Interviewer: The target is a NifX family iron-molybdenum cluster-binding protein from Thermoproteus.

Target sequence: MELGITASADGYVFPGHFAHADKFYIYEYDGRGVRLVEVRENPLSRASDLDTEGHAHVGPRAHGVAKYSWLRENALPDVEVIIATAACQTSVDYFTSEGVRVLFTDPAPINMLEKYMGENAEELNRVLGYAD

Starting antibody Fv: VH: DVQLQESGPSLVKPSQTLSLTCSVTGDPDFFGTWSWIRKFPGNRLEYMGYVFYNGFTYYNPSLKSRISITRDTSKNQYYLDLNSVTTEDTATYYCANFTGNYWGQGTLVTVSA VL: DIVLTQSPATLSVTPGNSVSLSCRASQSIGDVLHWYQQKSHESPRLLIKYASERASGIPSRFRGRGRGTRFRLSINSVETEDFGMYFCQQSLQRPPTFGGGTKLEIK

Backbone model:
Amino acid sequence: MELGITASADGYVFPGHFAHADKFYIYEYDGRGVRLVEVRENPLSRASDLDTEGHAHVGPRAHGVAKYSWLRENALPDVEVIIATAACQTSVDYFTSEGVRVLFTDPAPINMLEKYMGENAEELNRVLGYAD
Amino acid sequence: DVQLQESGPSLVKPSQTLSLTCSVTGDPDFFGTWSWIRKFPGNRLEYMGYVFYNGFTYYNPSLKSRISITRDTSKNQYYLDLNSVTTEDTATYYCANFTGNYWGQGTLVTVSA
Amino acid sequence: DIVLTQSPATLSVTPGNSVSLSCRASQSIGDVLHWYQQKSHESPRLLIKYASERASGIPSRFRGRGRGTRFRLSINSVETEDFGMYFCQQSLQRPPTFGGGTKLEIK
């Protein structure tokens, strides 16, 4: 099971809506612990500012479902669970419809969250509905 | 349905430690985080700090090493200790969850000789 | 620390009229800006989270807008229970910080 944790550049969980996070930390969860696989730059964090020069806006500027579909395809194609501080209802509805769960956490250091998930895997399995 | 209630002294002398308790009723979130916030005379609000779901803490640098936030999960309580208080620490003290959905009623603490 | 500047400091309004409250951040905070109401002798009440999302149970006459450094809270057709203090608060950067507040009072 692959988990995506939204992140600020300073290594904390991103305190805003996950689509605007600086980075995504990608973990493999095996029901007993997590292993960091990759840290991805979020293309929407850089390209979400409007270019006043008149760029065509298909990717990061897309609104609603198209924005979240683009994000899934380009940043999170392998992610089954998103762990974030906030998400709007449109994003939750979209990802849920695609079989991706959205779990909410407060902004903590990501290494602390990693340790907490490993130390509490039995309870996390119940929360995730994890089965081997 | 989470409810929070602050308790502790209403009067503390300068240089002493202010100690408050937040009692929580209701189901804790797996990722829950609990905060202390204070409101000074003149309506200025300050985030003092918070304790994360695994017991780790964040403290506002303005309070330096004077602040300690701890918890007792068996009692559903968390605690604020503020050392070496002065009259500038006179405020109404609130506990709240980090997202601000649930607040205690607040307790006025006066620091006076 | 991120400074939030609220204006006006006091806003007098006749019930039934609409108002708009301003909050300005010293640097961009994206949409990570929340609005609280506090009536006399009560605890703060979350109204709006993430600039525009009403908290649970908040009437639709409360609307938030903004992104970056400029944010507004609108109250359409102010009711008598709406009088009190309003605070903006950011949680993008640590420490979280509050604005100085706007007092909404009866004209």

Designer: All structures and binding outcomes here are computed predictions, not measurements.

Interviewer: With each chain numbered sequentially, H: for heavy, L: for light and no prefix for the target, what do H:T33D, H:N54P and L:S91T do?

Designer: H:Thr33 in CDR-H1 hydrogen-bonds to Asp106, H:Asn54 rests against Met112 and Tyr116, and L:Ser91 grazes Pro15. The variant comes out behind in the prediction, with no reliable placement on the target. Aspartate may repel Asp106, or proline may distort CDR-H2.

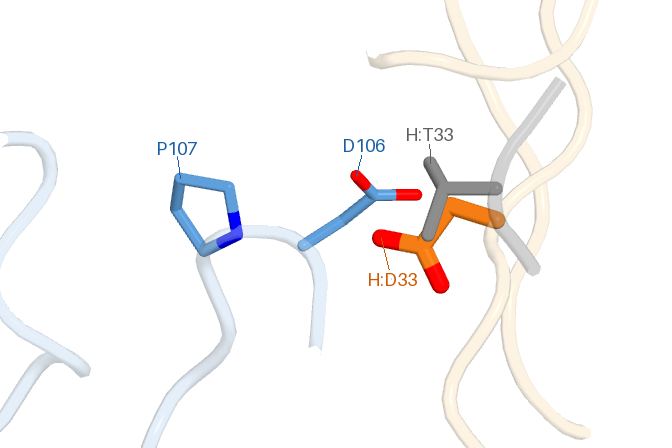
H:T33D is shown near Asp106 and Pro107, with the old side chain gray, the new one orange and target residues blue. Only one of the repeated predictions is pictured each time, with dashes for its possible hydrogen bonds; the description keeps to bonds found in a majority of the models.

Interviewer: What about L:Y50F with L:R94T?

Designer: L:Tyr50 in CDR-L2 lies against His17 and Ala86, and L:Arg94 in CDR-L3 against Tyr12. Predicted binding is much weaker, and the docking is again uncertain. Phenylalanine keeps the ring, so losing the long, charged arginine seems the likelier cause.

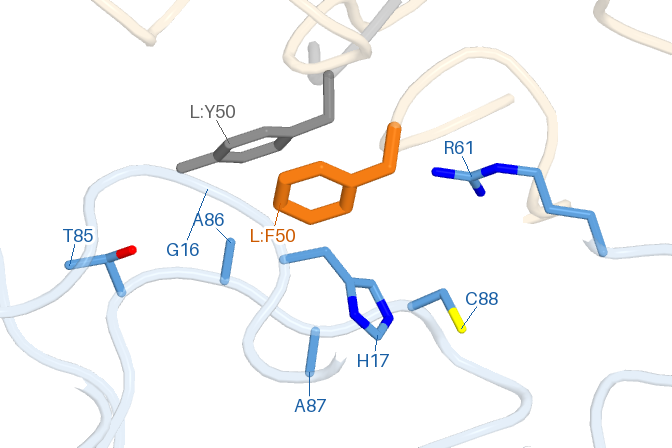
L:Y50F is shown with His17, Ala86 and their neighbors.

Interviewer: And H:T99R with L:D31E?

Designer: H:Thr99 in CDR-H3 only brushes Asp106, while L:Asp31 in CDR-L1 hydrogen-bonds to His17. This variant comes out far ahead in the prediction and becomes the baseline. H:Arg99 forms a salt bridge with Asp106 and hydrogen-bonds to the backbone of Thr85 and Thr105. L:Glu31 keeps the His17 bond and adds bonds to its backbone and to His20. Both longer side chains apparently reach partners the shorter ones miss.

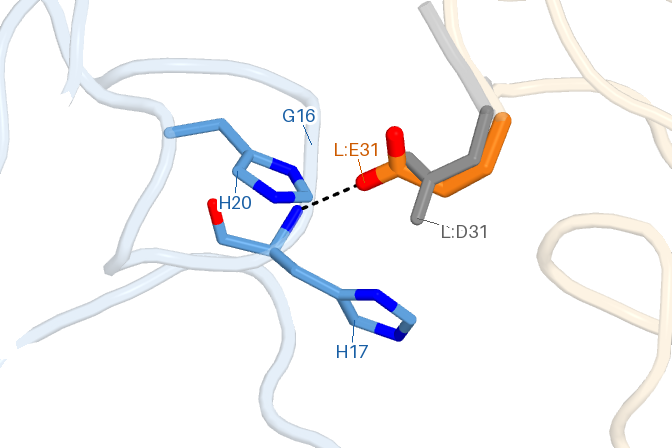
L:D31E is shown with Gly16, His17 and His20.

Interviewer: How do H:R99S and L:E53D compare with that?

Designer: They alter the arginine paired with Asp106 and a glutamate bonded to His17. Together they are predicted to be deleterious. L:Asp53 keeps its bond, but H:Ser99 hardly reaches Asp106, which probably explains the loss.

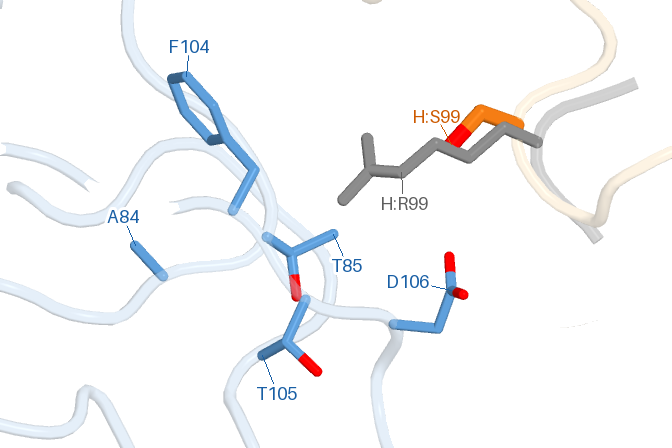
H:R99S is shown with Thr85, Thr105 and Asp106.

Interviewer: Suppose we combine H:G32M, L:Y50L and L:E53T.

Designer: H:Gly32 skims Asp106, L:Tyr50 covers His17 and Ala86, and L:Glu53 bonds to His17. Predicted binding is weaker. Leucine keeps the packing and adds Gly16, but methionine gains nothing and threonine loses the bond. H:Arg99 and L:Glu31 also lose their bonds to target backbone, so a thinner polar network may be responsible.

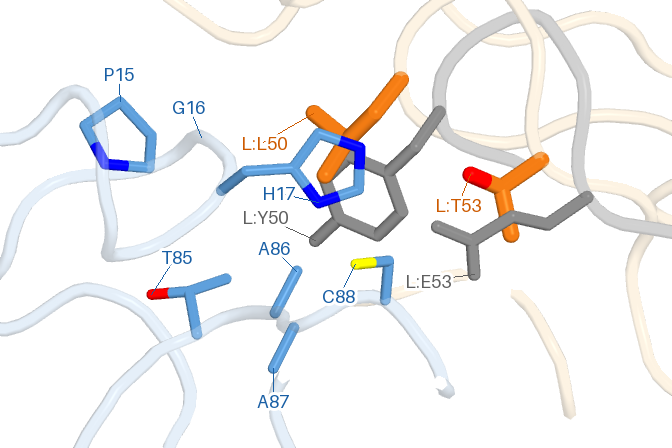
L:Y50L and L:E53T are shown with Gly16, His17 and Ala86.

Interviewer: What happens with H:Y58E and L:L92Y?

Designer: H:Tyr58 in CDR-H2 has no consistent partner, and L:Leu92 only grazes Pro15. The pair is predicted to be beneficial and joins the baseline. H:Glu58 hydrogen-bonds to Tyr12 and rests against it, while L:Tyr92 settles onto Pro15. Aromatic rings stack well on proline, though either edit could supply the gain.

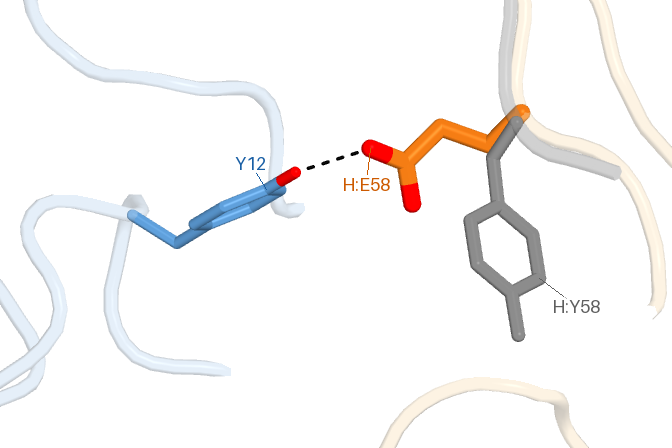
H:Y58E is shown beside Tyr12.

Interviewer: And H:F30R together with H:R99S?

Designer: H:Phe30 bonds through its backbone to Tyr116 and nestles among Tyr116, Asn120, Glu123, Leu124 and Val127; H:Arg99 holds Asp106. The variant falls behind in the prediction. H:Arg30 trades those contacts for a salt bridge with Glu123, and serine again scarcely meets Asp106. The new charge pair apparently cannot offset both losses.

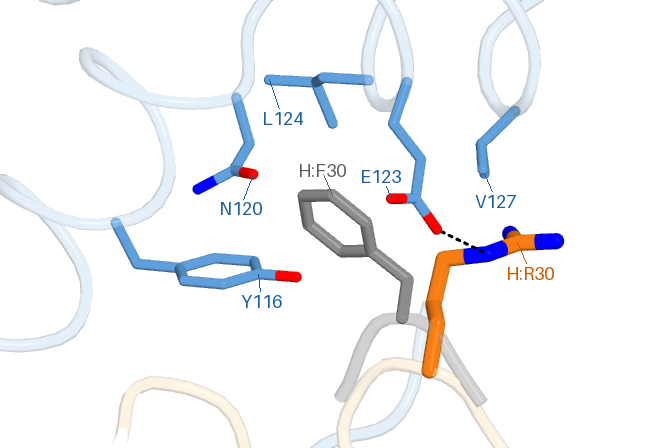
H:F30R is shown with Tyr116, Glu123 and Leu124.

Interviewer: What do H:F52Q and L:R94K do?

Designer: H:Phe52 lies on Pro107 and Ala108. L:Arg94 rests on Tyr12 and, in this baseline, forms a salt bridge with Asp10. Binding is predicted to weaken. Glutamine bonds to the Pro107 backbone but stops packing on that residue. Lysine bonds to Tyr12 and misses Asp10, while H:Glu58 loses Tyr12. Positive charge alone may not replace arginine's reach and shape.

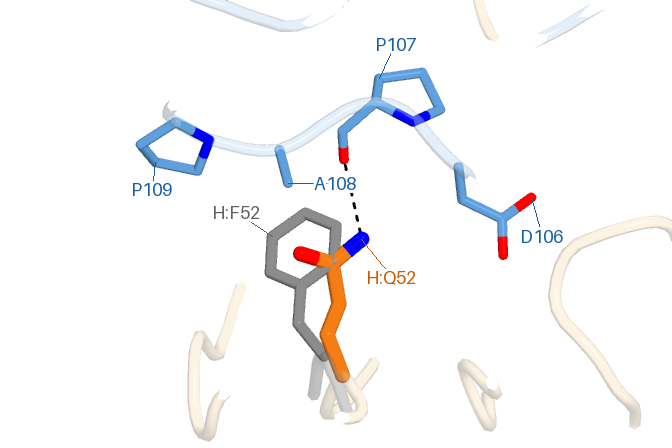
H:F52Q is shown with Pro107, Ala108 and Pro109.

Interviewer: How about H:E58L with H:R99Q?

Designer: These replace the glutamate bonded to Tyr12 and the arginine bonded to Thr85, Thr105 and Asp106. The combination is predicted to be neutral, so the baseline stays. Leucine makes little contact with Tyr12, but glutamine still hydrogen-bonds to Asp106. Reaching Asp106 may matter more than charge, and the H:Glu58 bond looks dispensable.

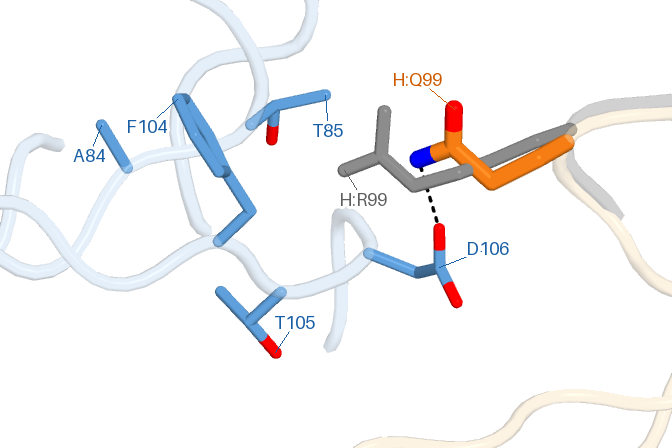
H:R99Q is shown with Thr85, Thr105 and Asp106.

Interviewer: And L:V32L with L:R94Q?

Designer: L:Val32 sits against Pro15, and L:Arg94 engages Asp10 and Tyr12. The variant comes out far behind in the prediction. Leucine still meets Pro15, but glutamine finds no lasting partner, and the bonds from H:Glu58 to Tyr12 and H:Tyr53 to Thr105 disappear. Losing the arginine is again a plausible cause, though leucine's bulk could contribute.

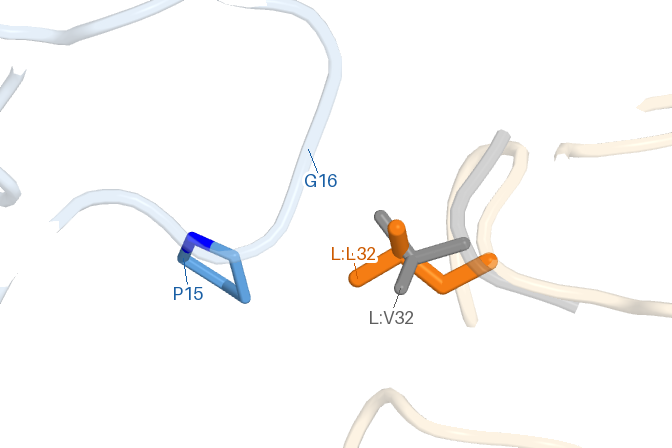
L:V32L is shown with Pro15 and Gly16.

Interviewer: What comes of H:Y53R and L:Y50I?

Designer: H:Tyr53 bonds to Thr105 and leans on Leu113 and Tyr116, while L:Tyr50 covers His17 and Ala86. Predicted binding is about the same, and neither edit is kept. H:Arg53 bonds to Tyr116 and pairs with Glu123, perhaps offsetting H:Arg99's lost bonds to target backbone. Isoleucine keeps both light-chain contacts, suggesting no ring is needed there.

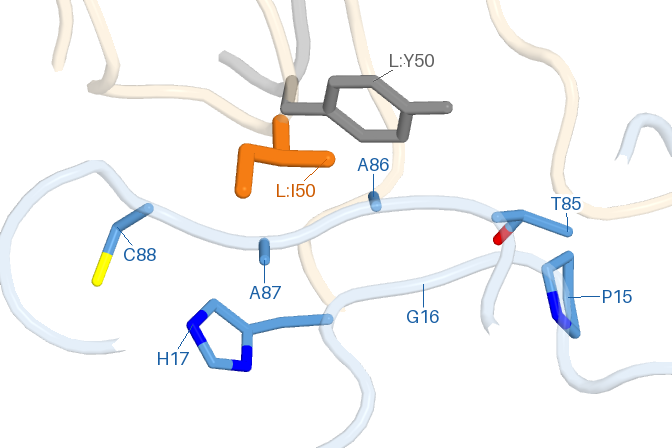
L:Y50I is shown with His17, Ala86 and nearby residues.

Interviewer: What if we make H:F30W and L:V32W?

Designer: H:Phe30 occupies the patch around Tyr116 and Leu124, and L:Val32 meets Pro15. The edits are predicted to be strongly deleterious. No dependable complex emerges, so contacts cannot explain the result, but tryptophan may be too large at one or both sites.

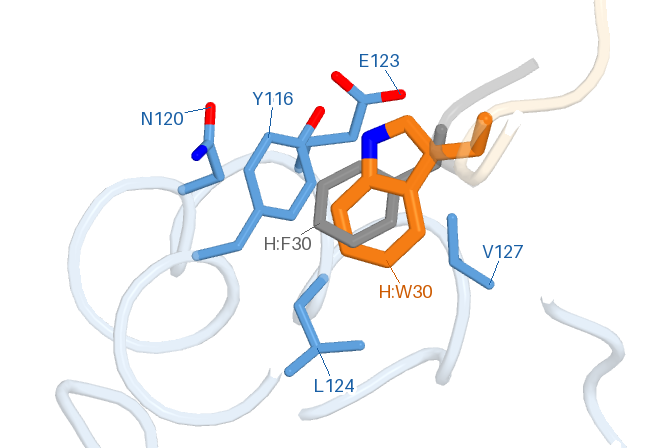
H:F30W is shown with Tyr116, Glu123, Leu124 and Val127.

Interviewer: And H:T33V with H:Y53F?

Designer: H:Thr33 hydrogen-bonds to Asp106, and H:Tyr53 to Thr105. The variant ends up behind in the prediction. Valine still touches Asp106, and phenylalanine spreads across Ala108, Met112, Leu113 and Tyr116, but both bonds go with the hydroxyls. Leaving the charged Asp106 against a nonpolar neighbor may be costly.

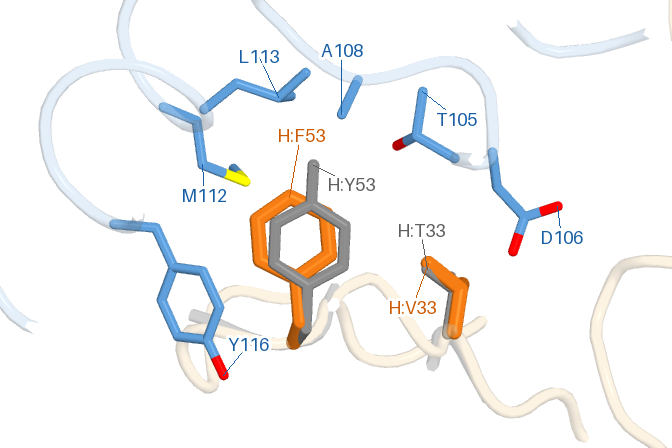
H:Y53F and H:T33V are shown with Thr105, Asp106, Leu113 and Tyr116.

Interviewer: How do H:F30I, H:T33Y and L:G30L fare?

Designer: H:Phe30 spans the patch from Tyr116 to Val127, H:Thr33 bonds to Asp106, and L:Gly30 has no regular contact. Predicted binding is stronger, and all three enter the baseline. H:Tyr33 lies along Asp106, Pro107 and Ala108, bonding to the Pro107 backbone and, through its own backbone, to Asp106. L:Leu30 reaches Phe14. H:Ile30 packs only on Glu123 but keeps the backbone bond to Tyr116. Nearby, H:Phe31 gains a backbone bond to Thr105 as H:Tyr53 loses its own bond there. The new contacts plausibly outweigh those lost, though no edit is isolated.

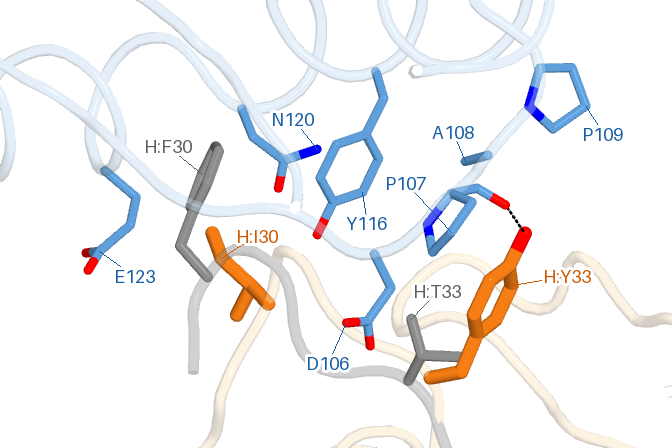
H:F30I and H:T33Y are shown with Asp106, Pro107, Tyr116 and Glu123.

Interviewer: What about H:Y53V, L:Y50S and L:Y92E?

Designer: Those tyrosines rest on Tyr116, on His17 and Ala86, and on Pro15, respectively. The variant comes out level in the prediction and is not adopted. Valine keeps Tyr116, while serine and glutamate retain only faint contact. H:Tyr33 swaps its bonds to Asp106 and Pro107 for one to Thr105, and H:Ile30 and H:Phe31 gain some packing. The contacts don't clearly explain why so little changes.

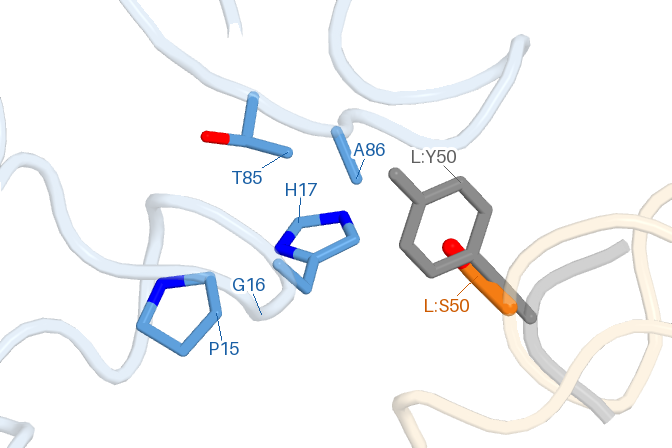
L:Y50S is shown with His17, Thr85 and Ala86.

Interviewer: Which design is best overall?

Designer: The one carrying H:F30I, H:T33Y, H:Y58E, H:T99R, L:G30L, L:D31E and L:L92Y. Its predicted binding is much stronger than the starting design's, with a confidently modelled interface.

Its sequences are: VH: DVQLQESGPSLVKPSQTLSLTCSVTGDPDIFGYWSWIRKFPGNRLEYMGYVFYNGFTEYNPSLKSRISITRDTSKNQYYLDLNSVTTEDTATYYCANFRGNYWGQGTLVTVSA VL: DIVLTQSPATLSVTPGNSVSLSCRASQSILEVLHWYQQKSHESPRLLIKYASERASGIPSRFRGRGRGTRFRLSINSVETEDFGMYFCQQSYQRPPTFGGGTKLEIK

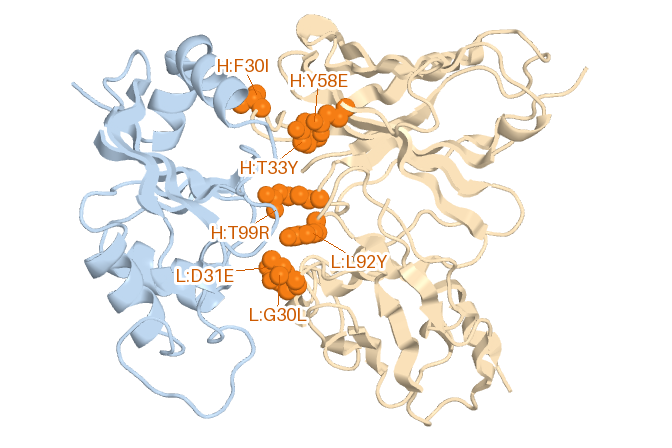
The whole final complex is shown with the target pale blue, the binder pale orange and side chains that differ from the start as orange spheres.

Interviewer: So what does this target want from a binder?

Designer: Bearing in mind that every edit comes with others, the predictions favor hydrogen-bonding partners around Asp106: tyrosine at H:33, and a long donor such as arginine or glutamine at H:99. They favor keeping L:Arg94 against Asp10 and Tyr12, since every variant replacing it falls behind, and a glutamate at L:31 to reach His17. Nonpolar packing completes the interface, with H:Phe31, H:Phe52 and H:Phe56 on the surface around Met112 and Tyr116, L:Leu30 on Phe14, and L:Val32 on Pro15. H:53, H:58, L:50 and L:92 appear more tolerant. The predictions argue against aspartate or valine at H:33, serine at H:99, and added bulk at L:32, especially tryptophan paired with another at H:30.